Designing a nanobody against a bacterial STAS/SEC14 domain-containing protein

The target is a bacterial STAS/SEC14 domain-containing protein: MTPSTQLDFLDLSHRPDLGIVAARWTRPTASHELRAGYHEMLRYATSCDSCTRWLIDSRRRVQVDLRDVHWLTEEFYPTLRRHLNAHVYVAFLIAPYQAGHVHDDSLPALPYTHGDYCSLNQFVDEGEAVRWLVSRQA

The starting nanobody, numbered sequentially rather than by an antibody scheme, is: EVQLVESGGGLVQAGGSLGLSCSASGLIFRLVVMGWYRQAPGKQREFVARINLDGSTNYADTVKGRFTISRDNAKNTVYLQMNSLKPEDTAVYYCSSLNALAQTYWGQGTLVTVSS

This is the structural model for those sequences.
Amino acid sequence: MTPSTQLDFLDLSHRPDLGIVAARWTRPTASHELRAGYHEMLRYATSCDSCTRWLIDSRRRVQVDLRDVHWLTEEFYPTLRRHLNAHVYVAFLIAPYQAGHVHDDSLPALPYTHGDYCSLNQFVDEGEAVRWLVSRQA
Amino acid sequence: EVQLVESGGGLVQAGGSLGLSCSASGLIFRLVVMGWYRQAPGKQREFVARINLDGSTNYADTVKGRFTISRDNAKNTVYLQMNSLKPEDTAVYYCSSLNALAQTYWGQGTLVTVSS
Repeated sequence: MTPSTQLDFLDLSHRPDLGIVAARWTRPTASHELRAGYHEMLRYATSCDSCTRWLIDSRRRVQVDLRDVHWLTEEFYPTLRRHLNAHVYVAFLIAPYQAGHVHDDSLPALPYTHGDYCSLNQFVDEGEAVRWLVSRQA
Repeated sequence: EVQLVESGGGLVQAGGSLGLSCSASGLIFRLVVMGWYRQAPGKQREFVARINLDGSTNYADTVKGRFTISRDNAKNTVYLQMNSLKPEDTAVYYCSSLNALAQTYWGQGTLVTVSS
């Protein structure tokens, strides 16, 4: 029996009743951990009937390396369509302080679409994030 | 450290025009969605305009046809050209950037006052 590799910085779960994969960062990560985490999300989603509705809980991971922004934008997100053969919807769950100084009913950003590959959105409330994901057509 | 610095605010007569700019540093400008929001006294901060990575744009219905967002990736600068200004456009205007990790950064804002 080959032991499986466990990522101590990322918890993955599947809600098959909702068609959602949840990825929860458990601590701040180095760049190699962030990239390994995103690759594991794709592997996990593929094993979950190629799930295209992702909840990413980023409340405990706050740091951004510029090279990681580049990697996500230019390499990772464009490959999602090839691997999942569908448009992927990603809801980021963020802490209220990460949302900025807006009115208490508002988020600081509108839905963000990256090419034809994926749509990103952000929420401070998990219930709202889940409702947004469920409303997307797979 | 991401820094967004707005400029170009001021006092303008109704029907006039004003151009805002926002200089960005500490980010890879071509890889972020840039936007403008505004907040009038006693109101929520509201969306004004967004320019995506591919150059496509979105506008709030209240400004469509009067405002134009544009970006110059070589200068790391986003612009908001505001025409046919109305007193209702009076607000503090904030520049924003949104990256692929769903992180939003804000400028400190520039005041636009439209007198009747």

Every structure and outcome here is a computed prediction, not a laboratory measurement.

Q: Binder Asn99, in CDR3, rests against target Val69. Does N99F cost us any predicted binding?

A: Yes, a great deal, so the starting design remains the current lead. The mutant has no reliable placement on the target. A phenyl ring may be too bulky for this part of the loop.

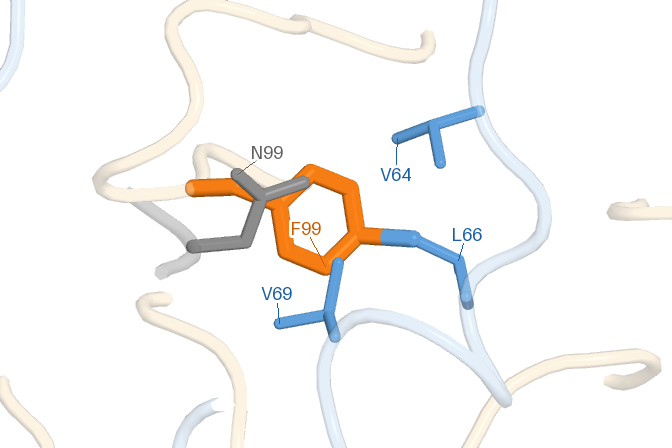
N99F near target Val64, Leu66 and Val69, with the old side chain gray, the new one orange and target residues blue. In every panel, a dashed line is a polar contact in that particular model; the text follows the consensus of the predictions, so the two can differ.

Q: Binder Ala102, also in CDR3, touches target Phe92. Is the A102R mutant predicted to bind better than the current lead?

A: No, it is expected to be far poorer, and its position is uncertain. A long, charged arginine probably fits badly where a methyl group meets an aromatic ring.

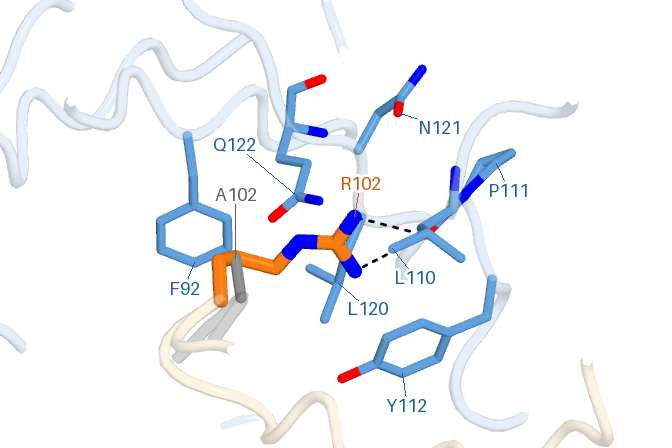
A102R with target Phe92, Tyr112, Leu120 and Gln122.

Q: In CDR2, binder Leu53 lies against target Tyr112. A quick check on L53R: gain, loss, or wash?

A: A predicted loss. Arginine touches and hydrogen-bonds to target His114 but leaves Tyr112, a trade that apparently does not pay with this long, positive side chain.

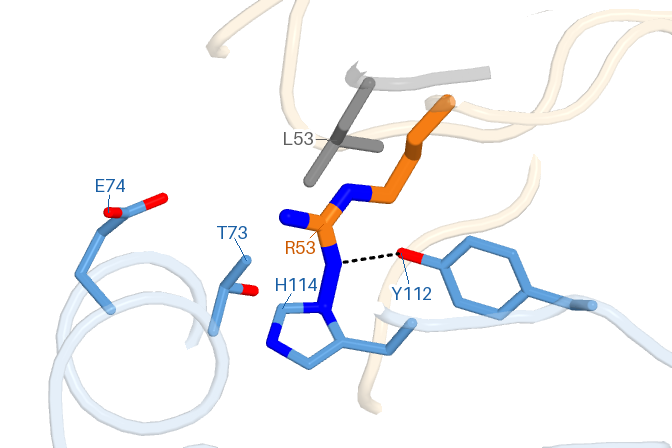
L53R with target Thr73, Glu74, Tyr112 and His114.

Q: L53E puts an acid in place of the same leucine beside target Tyr112. Does it cost any binding?

A: No, modelled binding holds about level, and the current lead stays. Glutamate also trades target Tyr112 for a hydrogen bond to His114, while binder Leu101 picks up target Val69. Since both charged replacements make a similar trade, their length or the sign of their charge may be what separates them.

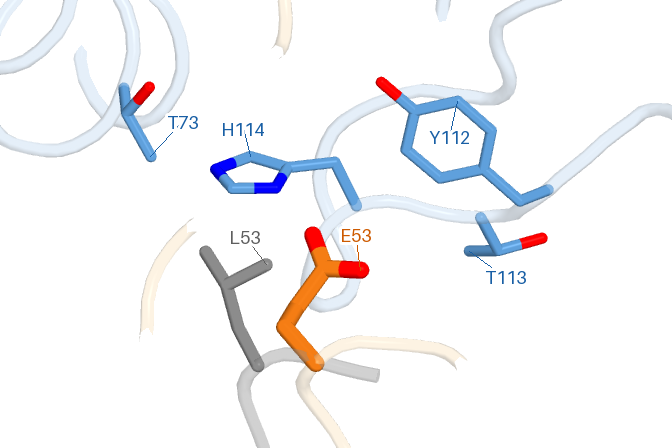
L53E with target Thr73, Tyr112, Thr113 and His114.

Q: Binder Leu27, in CDR1, only grazes target Leu66. Is the L27P version a better binder than the current lead?

A: No, it is predicted to be much poorer, with no dependable bound arrangement. So light a contact hardly explains that. Proline restricts the backbone and may distort the loop.

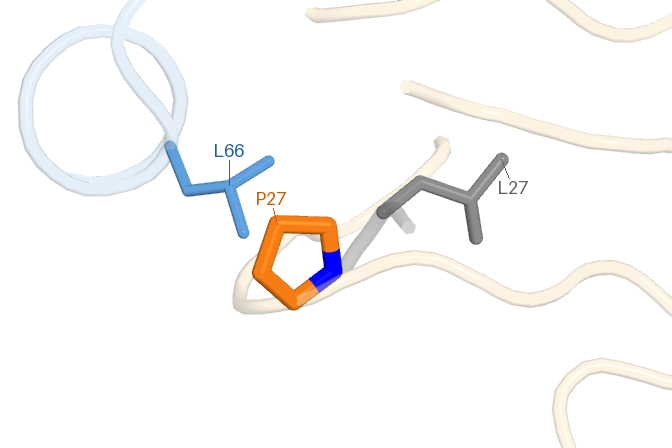
L27P, overlaid on the earlier design's pose, beside target Leu66.

Q: Binder Leu98, in CDR3, leans on target Tyr112. Is L98Y a gain, a loss, or a wash?

A: A computed loss. The mutant cannot be placed with confidence, so its contacts are unknown. There may be too little room for the larger, stiffer tyrosine.

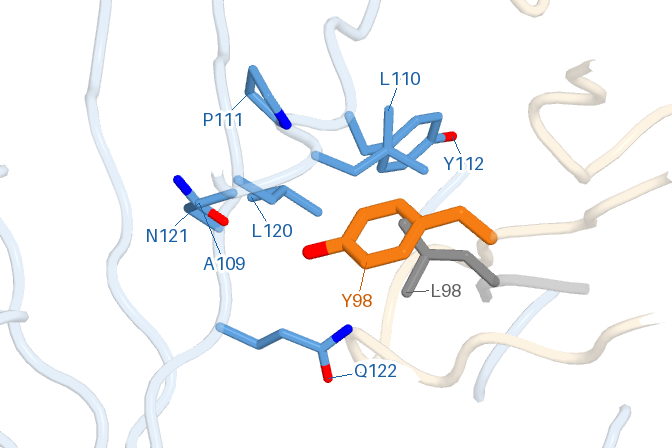
L98Y with target Leu110, Tyr112, Leu120 and Gln122.

Q: Binder Leu101, in CDR3, sits among target Leu34, Tyr38, Val64 and Leu72. Does L101F cost us anything?

A: No, it gains predicted binding and becomes the current lead. Phenylalanine keeps those neighbours and adds target Asp68 and Val69, although binder Arg50 loses its contact with target Leu110. The broader ring probably fills this largely hydrophobic pocket more completely.

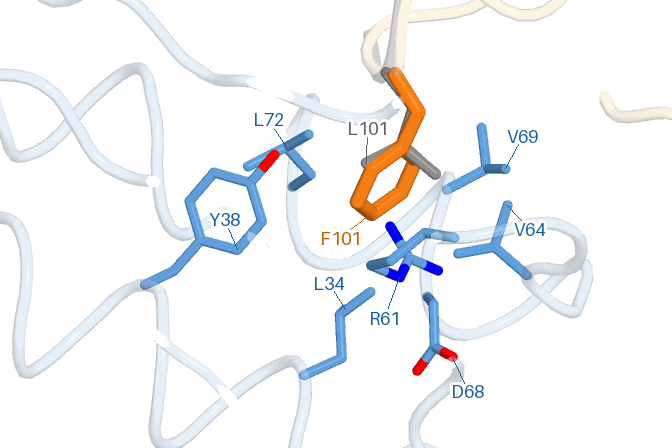
L101F with target Leu34, Tyr38, Val64, Asp68, Val69 and Leu72.

Q: F101Y adds a hydroxyl to that ring, in the pocket lined by target Leu34, Tyr38 and Leu72. Does this make a better binder than the current lead?

A: No, the prediction is far poorer, and no trustworthy complex emerges. A buried hydroxyl needs both space and a hydrogen-bond partner, which the pocket may not supply.

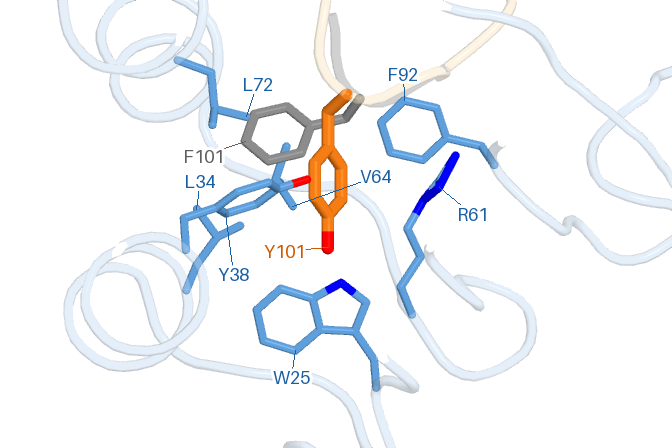
F101Y with target Trp25, Leu34, Tyr38 and Leu72.

Q: Binder Ser56, in CDR2, makes no consistent contact with the target. What about S56Y: gain, loss, or wash?

A: A predicted gain, so the current lead now carries L101F and S56Y. Tyr56 makes no consistent contact either, but other binder residues do. Leu31 gains a backbone hydrogen bond to target Tyr112, Leu53 reaches target His114, and Asp54 hydrogen-bonds to the backbone of target Gly115. The benefit seems indirect, perhaps through the way CDR2 settles against the target.

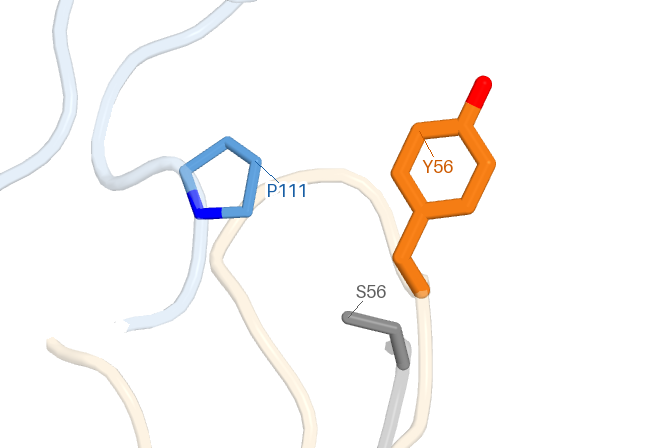
S56Y with target Pro111.

Q: Binder Leu53 now touches both Tyr112 and His114 of the target. Does L53T give up any binding?

A: Yes, the modelled loss is large. Threonine only brushes target Tyr112, and the bond from binder Asp54 to target Gly115 disappears. Unlike leucine, or the glutamate tolerated in an earlier design, threonine may be too short to reach target His114.

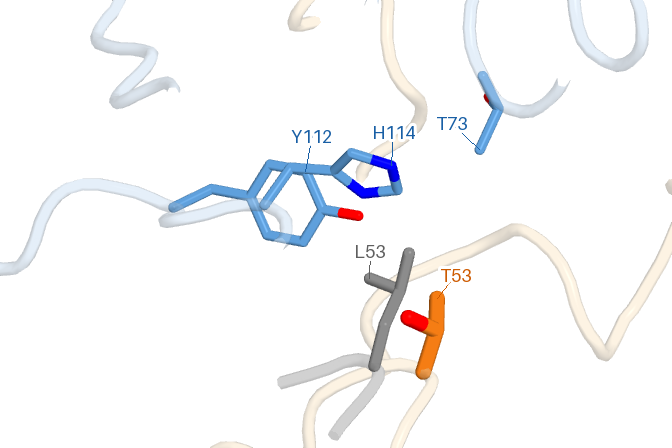
L53T with target Thr73, Tyr112 and His114.

Q: Next door in CDR2, binder Asp54 hydrogen-bonds to target His114 and the backbone of Gly115. Would D54Y bind better than the current lead?

A: No, it is expected to bind far worse, and how it would sit is unclear. A compact carboxylate is a good hydrogen-bond acceptor, and a bulky phenol probably cannot reproduce its geometry against this target loop.

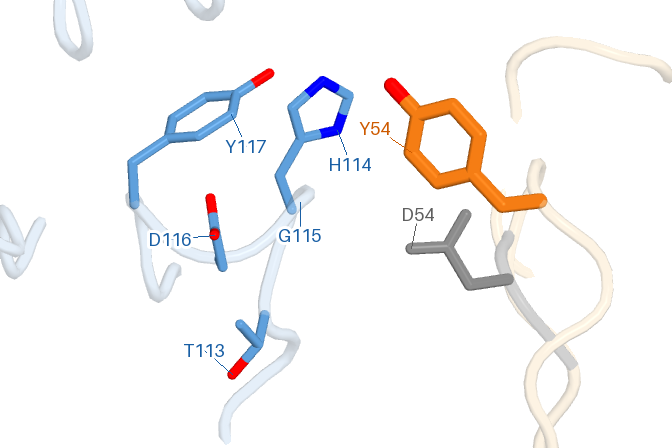
D54Y with target His114, Gly115, Asp116 and Tyr117.

Q: In the current lead, binder Leu98 only skims target Tyr112 and Gln122. Trimming it with L98A: gain, loss, or wash?

A: A loss in the prediction. Alanine nestles against target Leu110 and Tyr112, binder Arg30 hydrogen-bonds to target His70, and binder Ala102 meets target Asn121. However, the contacts that arrived with S56Y vanish. With both a larger and a smaller replacement faring worse, leucine may serve as a spacer that sets how the binder sits.

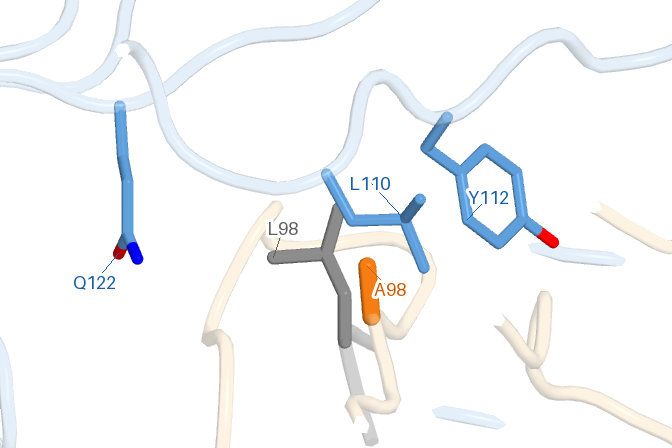
L98A with target Leu110, Tyr112 and Gln122.

Q: Binder Gln103, in CDR3, hydrogen-bonds to the backbone of target Val62. Is there a price for Q103F?

A: Yes, predicted binding drops sharply, leaving no convincing bound structure. The phenylalanine side chain cannot make that hydrogen bond, which may help to hold CDR3 in place.

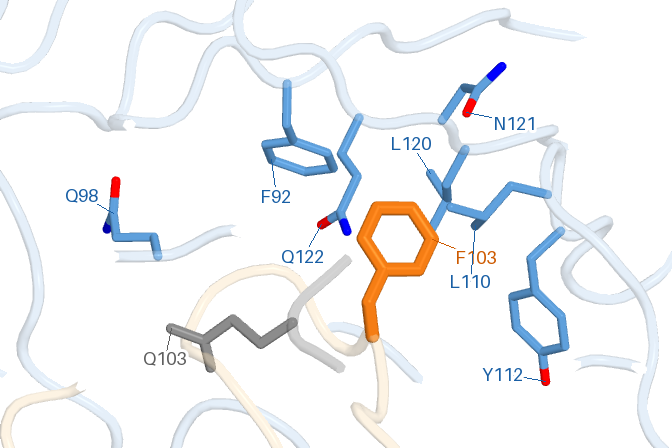
Q103F with target Phe92, Gln98, Tyr112 and Gln122.

Q: Binder Phe101 now contacts target Leu34, Tyr38, Asp68, Val69 and Leu72. Is F101L, which restores leucine while keeping Tyr56, better than the current lead?

A: No, it is computed to be a much poorer binder. Leucine touches target Tyr38, Val64 and Leu72, and the contacts gained with S56Y are lost again. This suggests that the benefit of Tyr56 depends on phenylalanine filling the pocket.

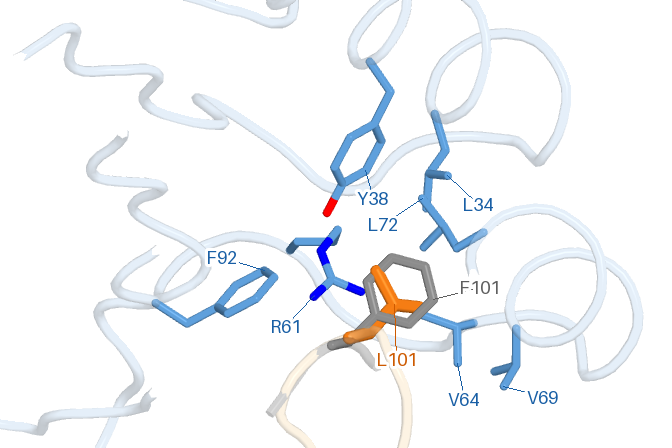
F101L with target Leu34, Tyr38, Val64, Val69 and Leu72.

Q: Binder Ala100, in CDR3, tucks against target Leu72, Tyr77 and Tyr112, with backbone hydrogen bonds to both tyrosines. Your call on A100I: gain, loss, or wash?

A: A large predicted loss, with no well-defined position on the target. Branched isoleucine probably crowds a spot where the binder's backbone needs to come close.

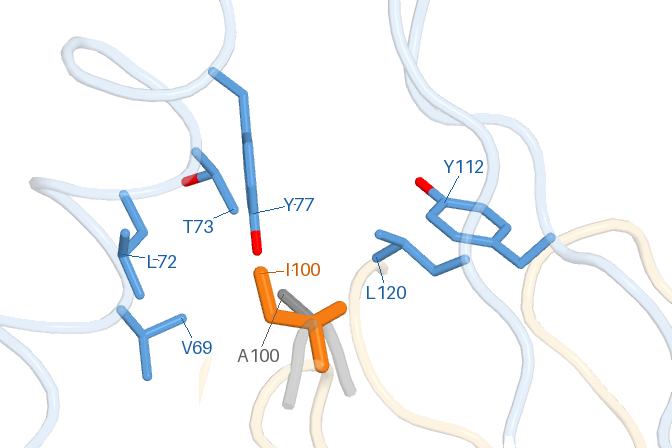
A100I with target Leu72, Thr73, Tyr77 and Tyr112.

Q: F101M puts a flexible chain in place of the binder's ring among target Leu34, Tyr38, Asp68, Val69 and Leu72. Does binding suffer?

A: Yes, heavily, in the prediction. Methionine touches target Leu34, Val64, Val69 and Leu72 but misses Tyr38 and Asp68. Binder Leu53 also parts from target His114, and binder Asp54 and Ala102 lose their bonds to target Gly115 and Gln122, respectively. Hydrophobicity alone seems insufficient without the ring's flat shape.

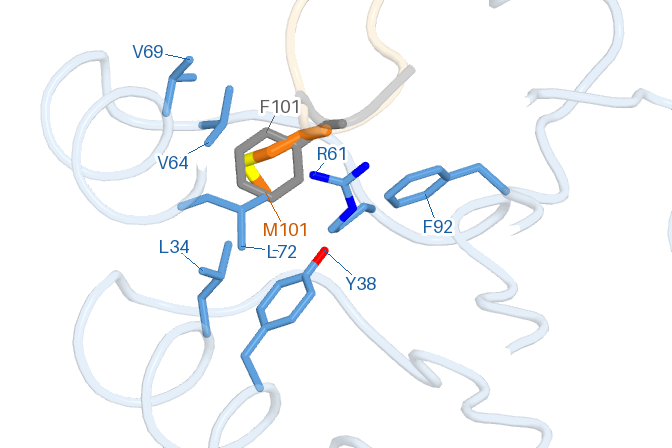
F101M with target Leu34, Tyr38, Val64, Val69 and Leu72.

Q: A100M brings an unbranched side chain to the binder alanine's niche by target Leu72, Tyr77 and Tyr112. Does it outdo the current lead?

A: No, it is modelled as a far poorer binder. Methionine meets target Thr73, Tyr112 and Leu120, but the backbone hydrogen bonds to the tyrosines are gone. Binder Leu53 loses target His114, and binder Asp54 loses target Gly115. As isoleucine also fares badly, size is a likelier cause than branching.

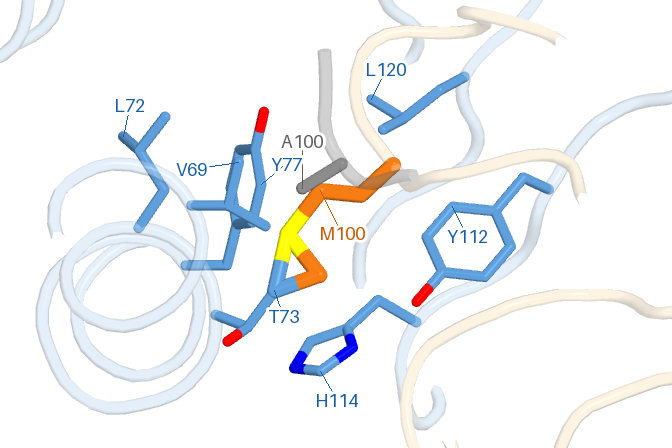
A100M with target Thr73, Tyr77, Tyr112 and Leu120.

Q: Binder Ala102 touches target Phe92 and makes a backbone hydrogen bond to target Gln122. A102S adds just a hydroxyl: gain, loss, or wash?

A: A large computed loss, and the mutant's placement is unreliable. Taken with arginine's result, this suggests a snug, nonpolar site that accepts polar groups poorly.

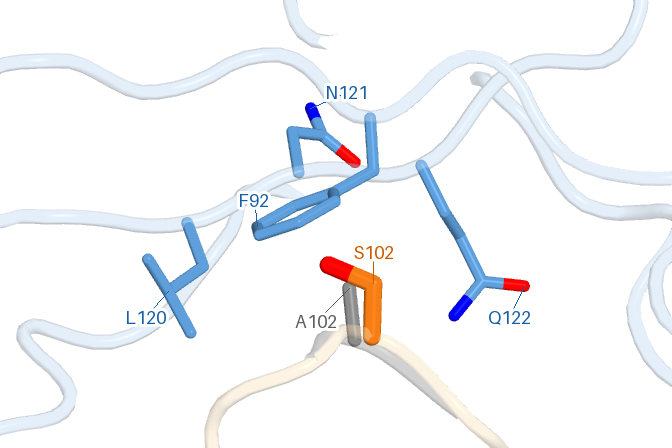
A102S, overlaid on the earlier design's pose, with target Phe92, Leu120, Asn121 and Gln122.

The best design overall carries L101F and S56Y. It is predicted to bind far better than the starting nanobody, with moderate confidence in the modelled interface. Its sequence is: EVQLVESGGGLVQAGGSLGLSCSASGLIFRLVVMGWYRQAPGKQREFVARINLDGYTNYADTVKGRFTISRDNAKNTVYLQMNSLKPEDTAVYYCSSLNAFAQTYWGQGTLVTVSS

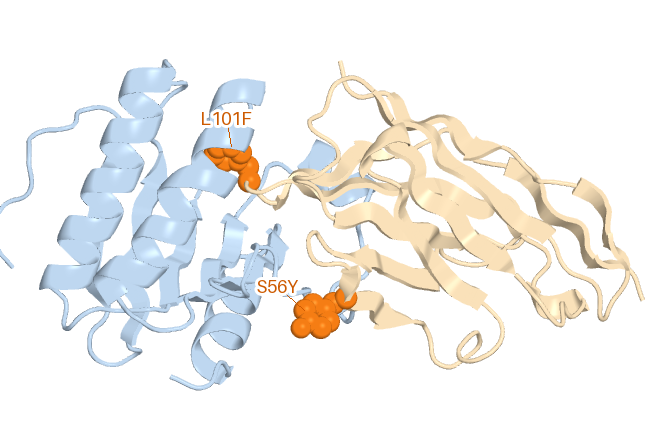
The whole final complex, with the target pale blue, the binder pale orange, and the S56Y and L101F side chains as orange spheres.

The predictions favor a binder that anchors CDR3 with a phenyl ring between two alanines. Binder Phe101 occupies the pocket of target Leu34, Tyr38, Val69 and Leu72, where leucine, methionine and tyrosine all do worse. Binder Ala100 appears to need its small size to keep backbone bonds to target Tyr77 and Tyr112, and Ala102 is best left small and nonpolar against target Phe92. Around this anchor, the predictions favor a mid-sized Leu98 and polar Asn99 and Gln103, the last bonding to the backbone of target Val62. Aromatic replacements are disfavored at all three.

In CDR2, the predictions favor a side chain at 53 long enough to reach target His114, with leucine preferred to arginine or threonine, and glutamate level with it in the starting design. They also favor a compact acceptor, Asp54, facing target His114 and Gly115, and Tyr56 as an apparently indirect support. In CDR1, binder Arg30 forms a salt bridge with target Glu74, while Ile28 and Leu31 lie against target Leu66 and His70, respectively, though no mutant tests these positions. The things to avoid, as predicted, are proline at binder position 27, bulk at 100, polar groups at 101 or 102, and replacements that draw CDR2 away from the target's His114 and Gly115 loop.